Mutations in a nanobody against methylated-DNA--protein-cysteine methyltransferase

The target was methylated-DNA--protein-cysteine methyltransferase from Nitrospirota.

Target sequence: MVDKLFTAYDVFVSPLGPLYLIFSGKFLSGVSFTKPSQLSFKKNTAPDSLIKELDSYFRGQSDSFSQKIKFLIGTDFENKVWAALKEIPYGETRTYKWVAEKIGKPAAVRAVGQALSKNPVPVIIPCHRVIESDGSIGGYSSGVNVKKRLLEMEYYAKMNKMLKR

Starting nanobody, numbered sequentially along the chain: QVQLQESGGGLVQPGGSLRLSCAASGSIRVIDGMGWYRQDPGKGRELVALILHKEIEMYAGSVKGRFTISRDNAKNTVYLEMSSLKPEDTAVYYCNALIRGRDDSSRNFWGQGTQVTVSS

Predicted structure:
Amino acid sequence: MVDKLFTAYDVFVSPLGPLYLIFSGKFLSGVSFTKPSQLSFKKNTAPDSLIKELDSYFRGQSDSFSQKIKFLIGTDFENKVWAALKEIPYGETRTYKWVAEKIGKPAAVRAVGQALSKNPVPVIIPCHRVIESDGSIGGYSSGVNVKKRLLEMEYYAKMNKMLKR
Amino acid sequence: QVQLQESGGGLVQPGGSLRLSCAASGSIRVIDGMGWYRQDPGKGRELVALILHKEIEMYAGSVKGRFTISRDNAKNTVYLEMSSLKPEDTAVYYCNALIRGRDDSSRNFWGQGTQVTVSS
Repeated sequence: MVDKLFTAYDVFVSPLGPLYLIFSGKFLSGVSFTKPSQLSFKKNTAPDSLIKELDSYFRGQSDSFSQKIKFLIGTDFENKVWAALKEIPYGETRTYKWVAEKIGKPAAVRAVGQALSKNPVPVIIPCHRVIESDGSIGGYSSGVNVKKRLLEMEYYAKMNKMLKR
Repeated sequence: QVQLQESGGGLVQPGGSLRLSCAASGSIRVIDGMGWYRQDPGKGRELVALILHKEIEMYAGSVKGRFTISRDNAKNTVYLEMSSLKPEDTAVYYCNALIRGRDDSSRNFWGQGTQVTVSS
């Protein structure tokens, strides 16, 4: 059922490896650093605006994404978690506890972690910006090293912008 | 108000070692990251090393393998252990921190700098 809703994919070459962009019509519905096991839908060129925004993001120049996103899966809880992630500023982090409090469910820290692991659109929905309360970075679906690289890149870019002002 | 105070700079011979310290004090809720930058006369500040949280360290290529950054979270203090110092390491070294206050907004803070001189 969900696979029938995907209409196209493209691949963005990032400094961290190929990034698979998966679409349902004009909506971005998936992002993965790992090639999906089934790519039965057509390879097609992603919108120029998304490609330019991804290029700008990985160059440390912008974190603004105008691409419309459609979550084809996810509970109401999961959608609230993913929406809250968009409020975490570029180059900053928040804790799993902060996310739970942000969505009005402060006791649900473990469930927040599970929802983060199911984020269908990582990078653009910044689950990599969520860390443990003790300062350890926690897990990441594409591997802890990818998460570290994203955090490092964002912090460095943010500090360089502040230096040039 | 937040303040950063560096210490540990000085004059050293090539091949020598120094340890820089930077203590953050004042109204601090969260430190998102701390680091060291340096400035040659007539140039902008350039990154030397950053430490984010417990696990992420970043170094400029010119100092990798010779410098080590570390952080004592209980003291809100960052350290730079510098070894195998070269004349080109001569600069003013500035501590930097990205710190969030009660309003959850991040602000960038700089120390006053400490001179490191490596005489050949």

All structures and binding effects described here were predicted by computation, and none was measured.

1. The first design changed L to N at position 52 in CDR2, where the leucine lay against target Y155. Predicted affinity fell sharply, and the starting nanobody remained the running best. The mutant could not be placed reliably on the target, perhaps because a polar amide was a poor substitute for leucine beside the aromatic ring.

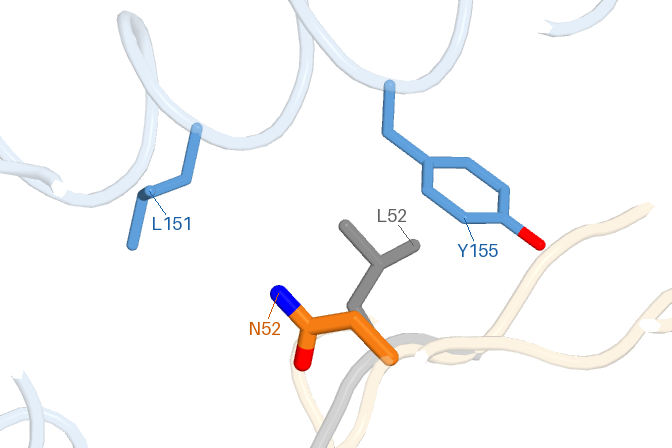
L to N at position 52, overlaid on the earlier pose, with the old side chain gray, the new one orange and target L151 and Y155 blue. Here and below, any dashes link polar atoms that lie close in one sampled model; the description keeps to bonds found in a majority of the models.

2. The mutation L to R at position 98 in CDR3 replaced a leucine touching target Y155, K158, M159 and M162. This design was predicted to bind better and became the running best. The arginine kept only Y155 of those partners but hydrogen-bonded to the backbone of target G91. Its long stem and polar tip may have suited both surfaces, although that bond did not persist in later models.

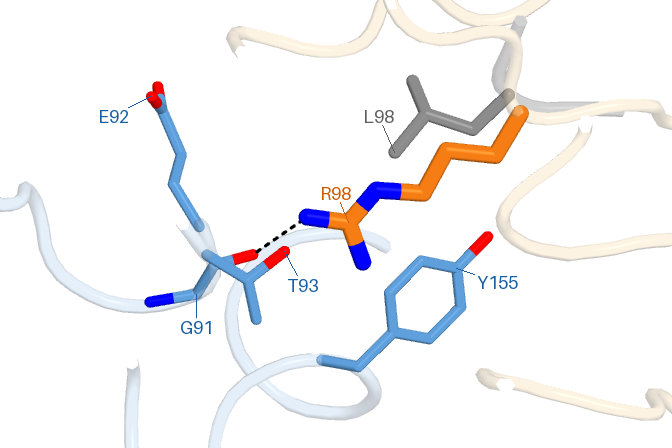
L to R at position 98, with the old binder overlaid on the new pose, near target G91, E92, T93 and Y155.

3. Next came S to I at position 105, a CDR3 site that only grazed target E92 and R94. Predicted binding was stronger, and I105 joined R98 in the running best. The isoleucine itself hardly reached target R94, so its contacts did not explain the gain. Binder R100 acquired a hydrogen bond to the backbone of target E132, suggesting an indirect effect on the loop.

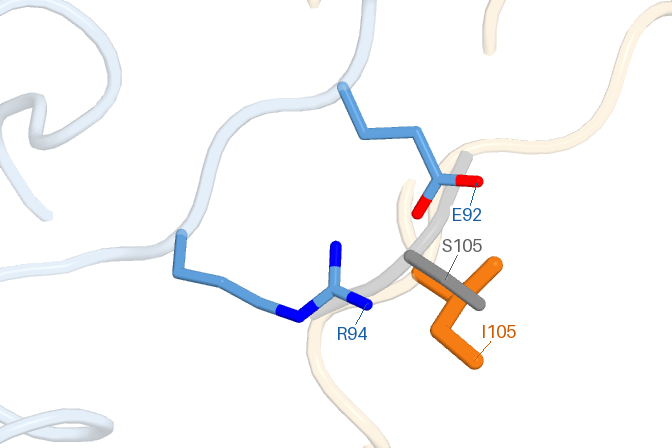
S to I at position 105, with target E92 and R94.

4. In CDR2, M to E at position 58 replaced a methionine resting on target E152, Y155 and Y156. The mutation was predicted to weaken binding greatly and was dropped. Of the three, the glutamate touched only E152, so charge repulsion and lost aromatic packing were the likely causes.

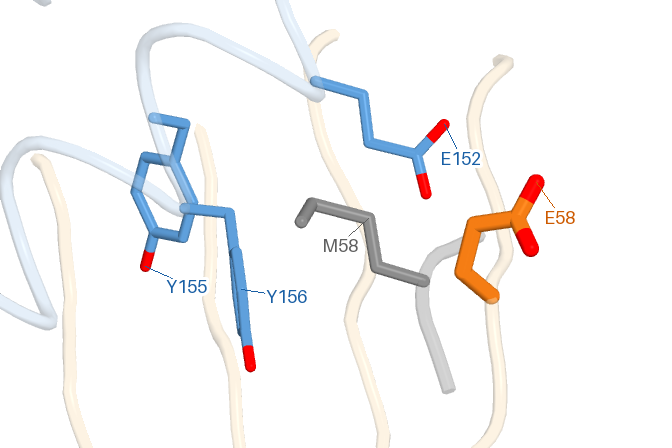
M to E at position 58, with target E152, Y155 and Y156.

5. This design combined L to F at position 52 with D to A at position 104 in CDR3. The leucine had contacted target Y155, while the aspartate had touched target W98 and hydrogen-bonded to both the side chain and backbone of target T95. Predicted affinity fell far below that of the running best, and neither mutation was kept. The phenylalanine reached target L151 as well as Y155, whereas the alanine retained only W98. Losing the T95 bonds was a plausible cause, but the two effects could not be separated.

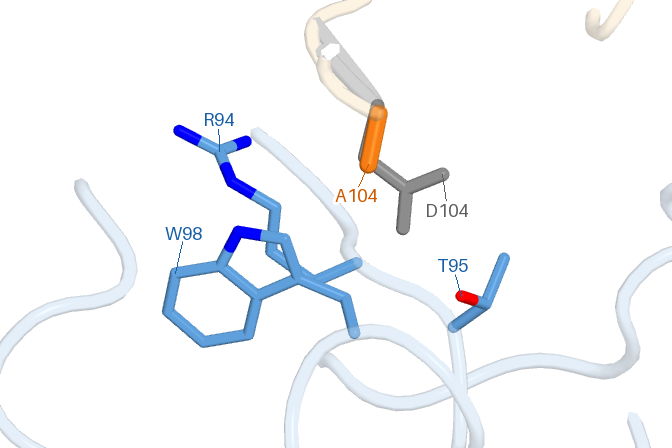
D to A at position 104, with target R94, T95 and W98.

6. D to G at position 32 in CDR1 was paired with L to I at position 52. The aspartate had skimmed target I131 and G135, and the leucine had rested on target Y155. The pair was predicted to bind worse and was discarded. The isoleucine still met Y155 and the glycine brushed it, but binder H53 lost its hydrogen bond to target G135, and binder K54 its salt bridge to target D134. Either mutation might have shifted CDR2.

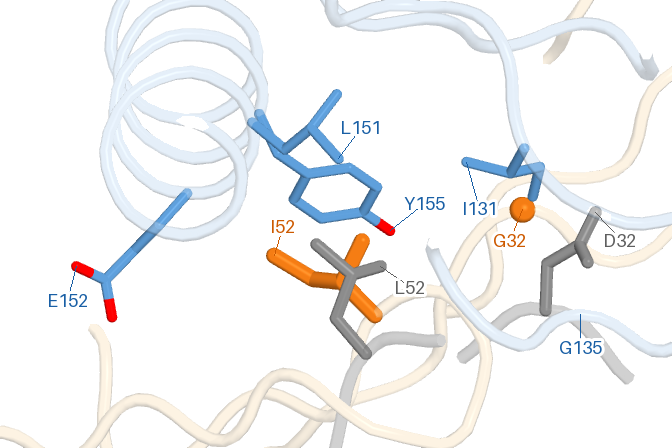
L to I at position 52 and D to G at position 32, with target I131, G135, L151, E152 and Y155.

7. R to M at position 98 and D to N at position 104 altered the residues contacting target Y155 and target T95 and W98, respectively. Predicted binding was much weaker, leaving the running best unchanged. The methionine spread across target Y155, K158, M159 and M162, but the asparagine gave up T95 and W98 and only grazed target R94. This again suggested a need for binder D104, without isolating it.

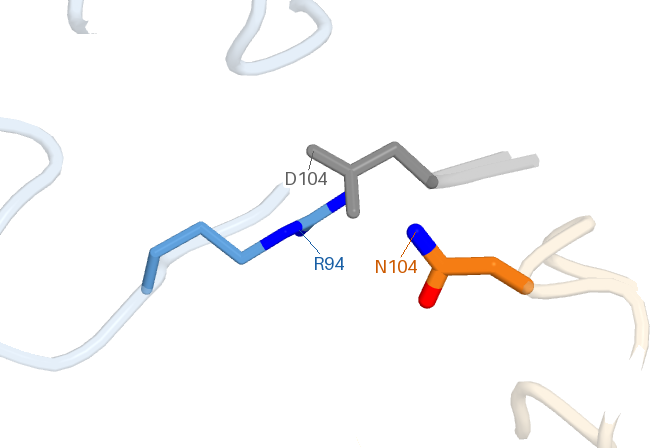
D to N at position 104, with the old binder overlaid on the new pose, near target R94.

8. V to I at position 30 in CDR1 accompanied D to W at position 104. The valine had lightly touched target S133, D134 and G135, and the aspartate had bonded to target T95. Predicted affinity fell, and both mutations were dropped. The isoleucine stayed peripheral, while the tryptophan covered target R94, T95 and W98 without hydrogen bonding. Added bulk apparently did not replace the polar contacts, though position 30 may have contributed.

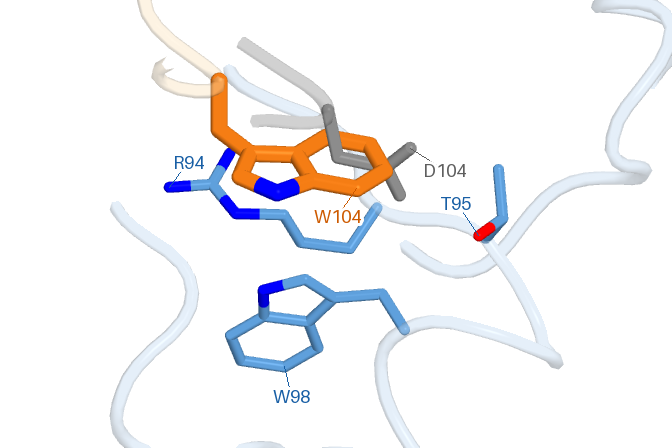
D to W at position 104, with target R94, T95 and W98.

9. R to V at position 98 shortened a side chain lying on target Y155. This design was predicted to bind far worse than the running best and was set aside. The valine still touched Y155, but binder H53 and K54 lost their polar links to target G135 and D134, a hydrogen bond and a salt bridge respectively. A short, beta-branched residue may have changed how the nanobody was seated.

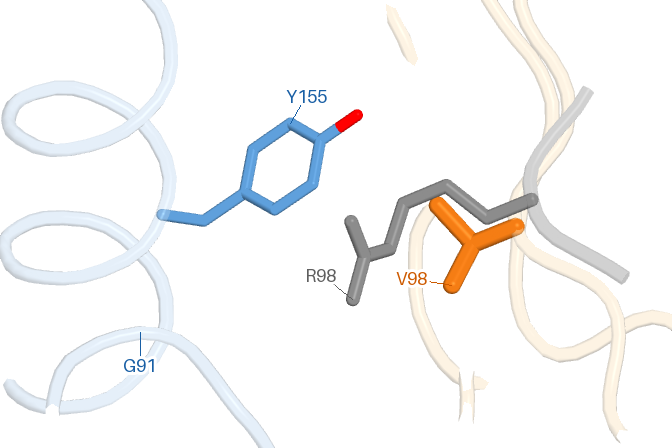
R to V at position 98, with target G91 and Y155.

10. I to P at position 56 replaced a CDR2 residue nestled against K148, L151 and E152 on a target helix. Predicted affinity fell steeply, so the isoleucine stayed. No reliable arrangement of the complex emerged. Proline may have both removed packing and distorted the CDR2 backbone.

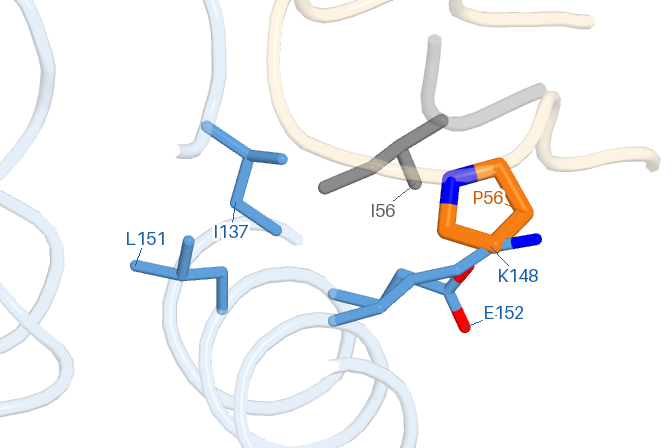
I to P at position 56, overlaid on the earlier pose, with target I137, K148, L151 and E152.

11. In CDR2, K to R at position 54 exchanged a lysine that touched target G135 and S136 and held target D134 by a salt bridge and a hydrogen bond to its backbone. Predicted binding was essentially unchanged, and the lysine was retained. The arginine preserved these contacts except the salt bridge, which suggested that the bridge itself was not essential.

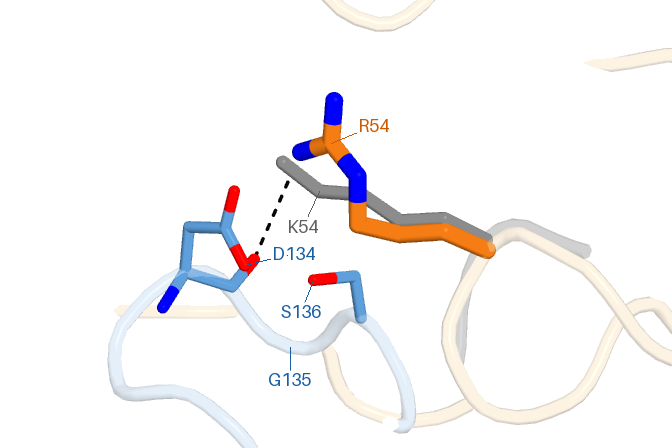
K to R at position 54, with target D134, G135 and S136.

12. N to I at position 108 changed a CDR3 residue adjoining target M159. Predicted affinity held about level, and the mutation was not adopted. The isoleucine contacted target M162 as well as M159, but binder M58 left target Y155, possibly offsetting the added nonpolar contact.

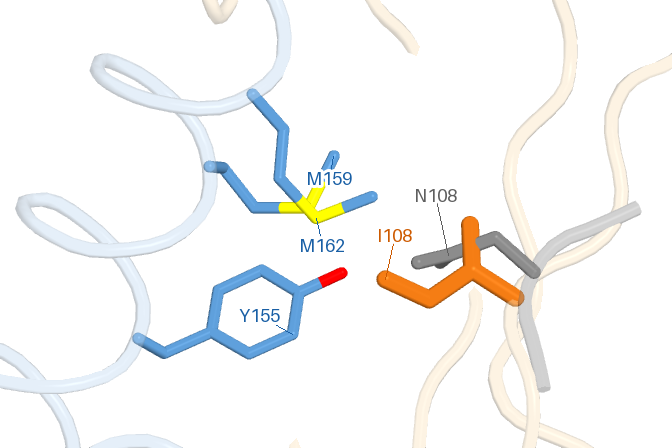
N to I at position 108, with target Y155, M159 and M162.

13. D to F at position 32 put an aromatic ring where the aspartate had scarcely reached target I131 and G135. It was predicted to weaken binding severely and was rejected. The ring pressed against I131, while binder H53 lost its bond to target G135 and binder K54 its contact with target S136. The larger residue may have crowded CDR2 away from this target loop.

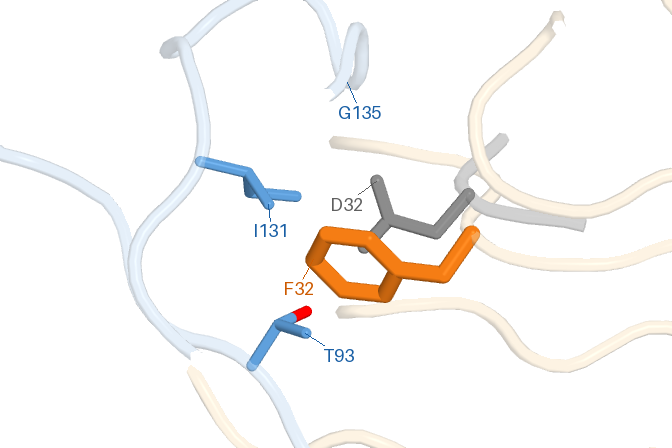
D to F at position 32, with target T93, I131 and G135.

14. I to V at position 105 trimmed a side chain in marginal contact with target R94. The design was predicted to bind about as well as the running best, which kept its isoleucine. The valine only brushed target E92 and R94, so the removed carbon had probably contributed little.

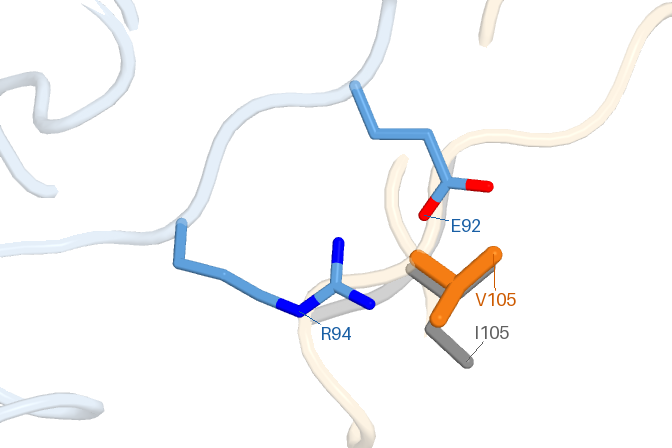
I to V at position 105, with target E92 and R94.

15. V to T at position 30 was combined with R to L at position 98. The valine had sat at the edge of target S133, D134 and G135, and the arginine against target Y155. Predicted affinity rose, making this the running best. The threonine hydrogen-bonded to the S133 backbone and contacted D134, the leucine kept Y155, and binder R100 traded its bond to target E132 for bonds to target T93. A hydroxyl plausibly suited the loop's exposed backbone, but neither mutation could be credited alone.

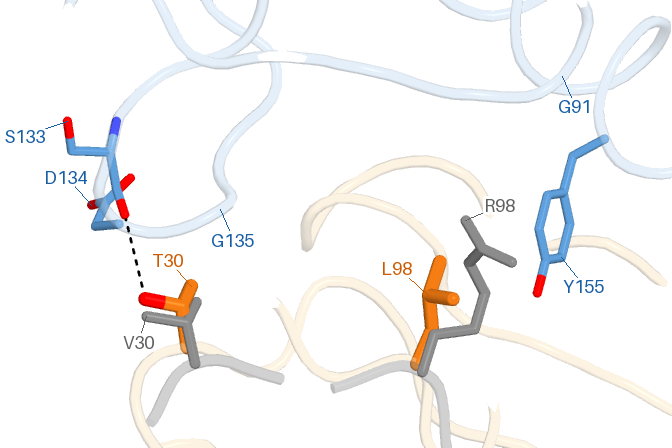
V to T at position 30 and R to L at position 98, with target G91, S133, D134, G135 and Y155.

Design 15 was the best overall, with a confidently modelled interface and far stronger predicted binding than the start. Because position 98 had reverted, it differed only by V to T at position 30 and S to I at position 105.

Final sequence: QVQLQESGGGLVQPGGSLRLSCAASGSIRTIDGMGWYRQDPGKGRELVALILHKEIEMYAGSVKGRFTISRDNAKNTVYLEMSSLKPEDTAVYYCNALIRGRDDISRNFWGQGTQVTVSS

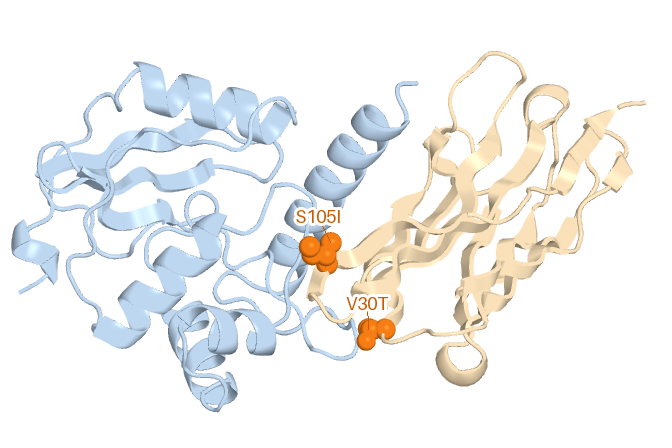
The final complex, with the target pale blue, the binder pale orange and side chains differing from the start as orange spheres.

Against the target's helical face around Y155, the predictions favored nonpolar binder residues at L52, I56 and M58, with leucine or arginine rather than valine at position 98. Framework residues Y37, L47, L50 and W110 extended this patch but were never varied. Against the target's loops, they favored hydrogen bonding from binder H53, lysine or arginine at 54 and, on the evidence of paired mutations, T30 and D104. Isoleucine and valine served similarly at binder position 105. The predictions argued against asparagine at 52, proline at 56, a bulky ring at 32 and a negative charge at 58 facing target E152.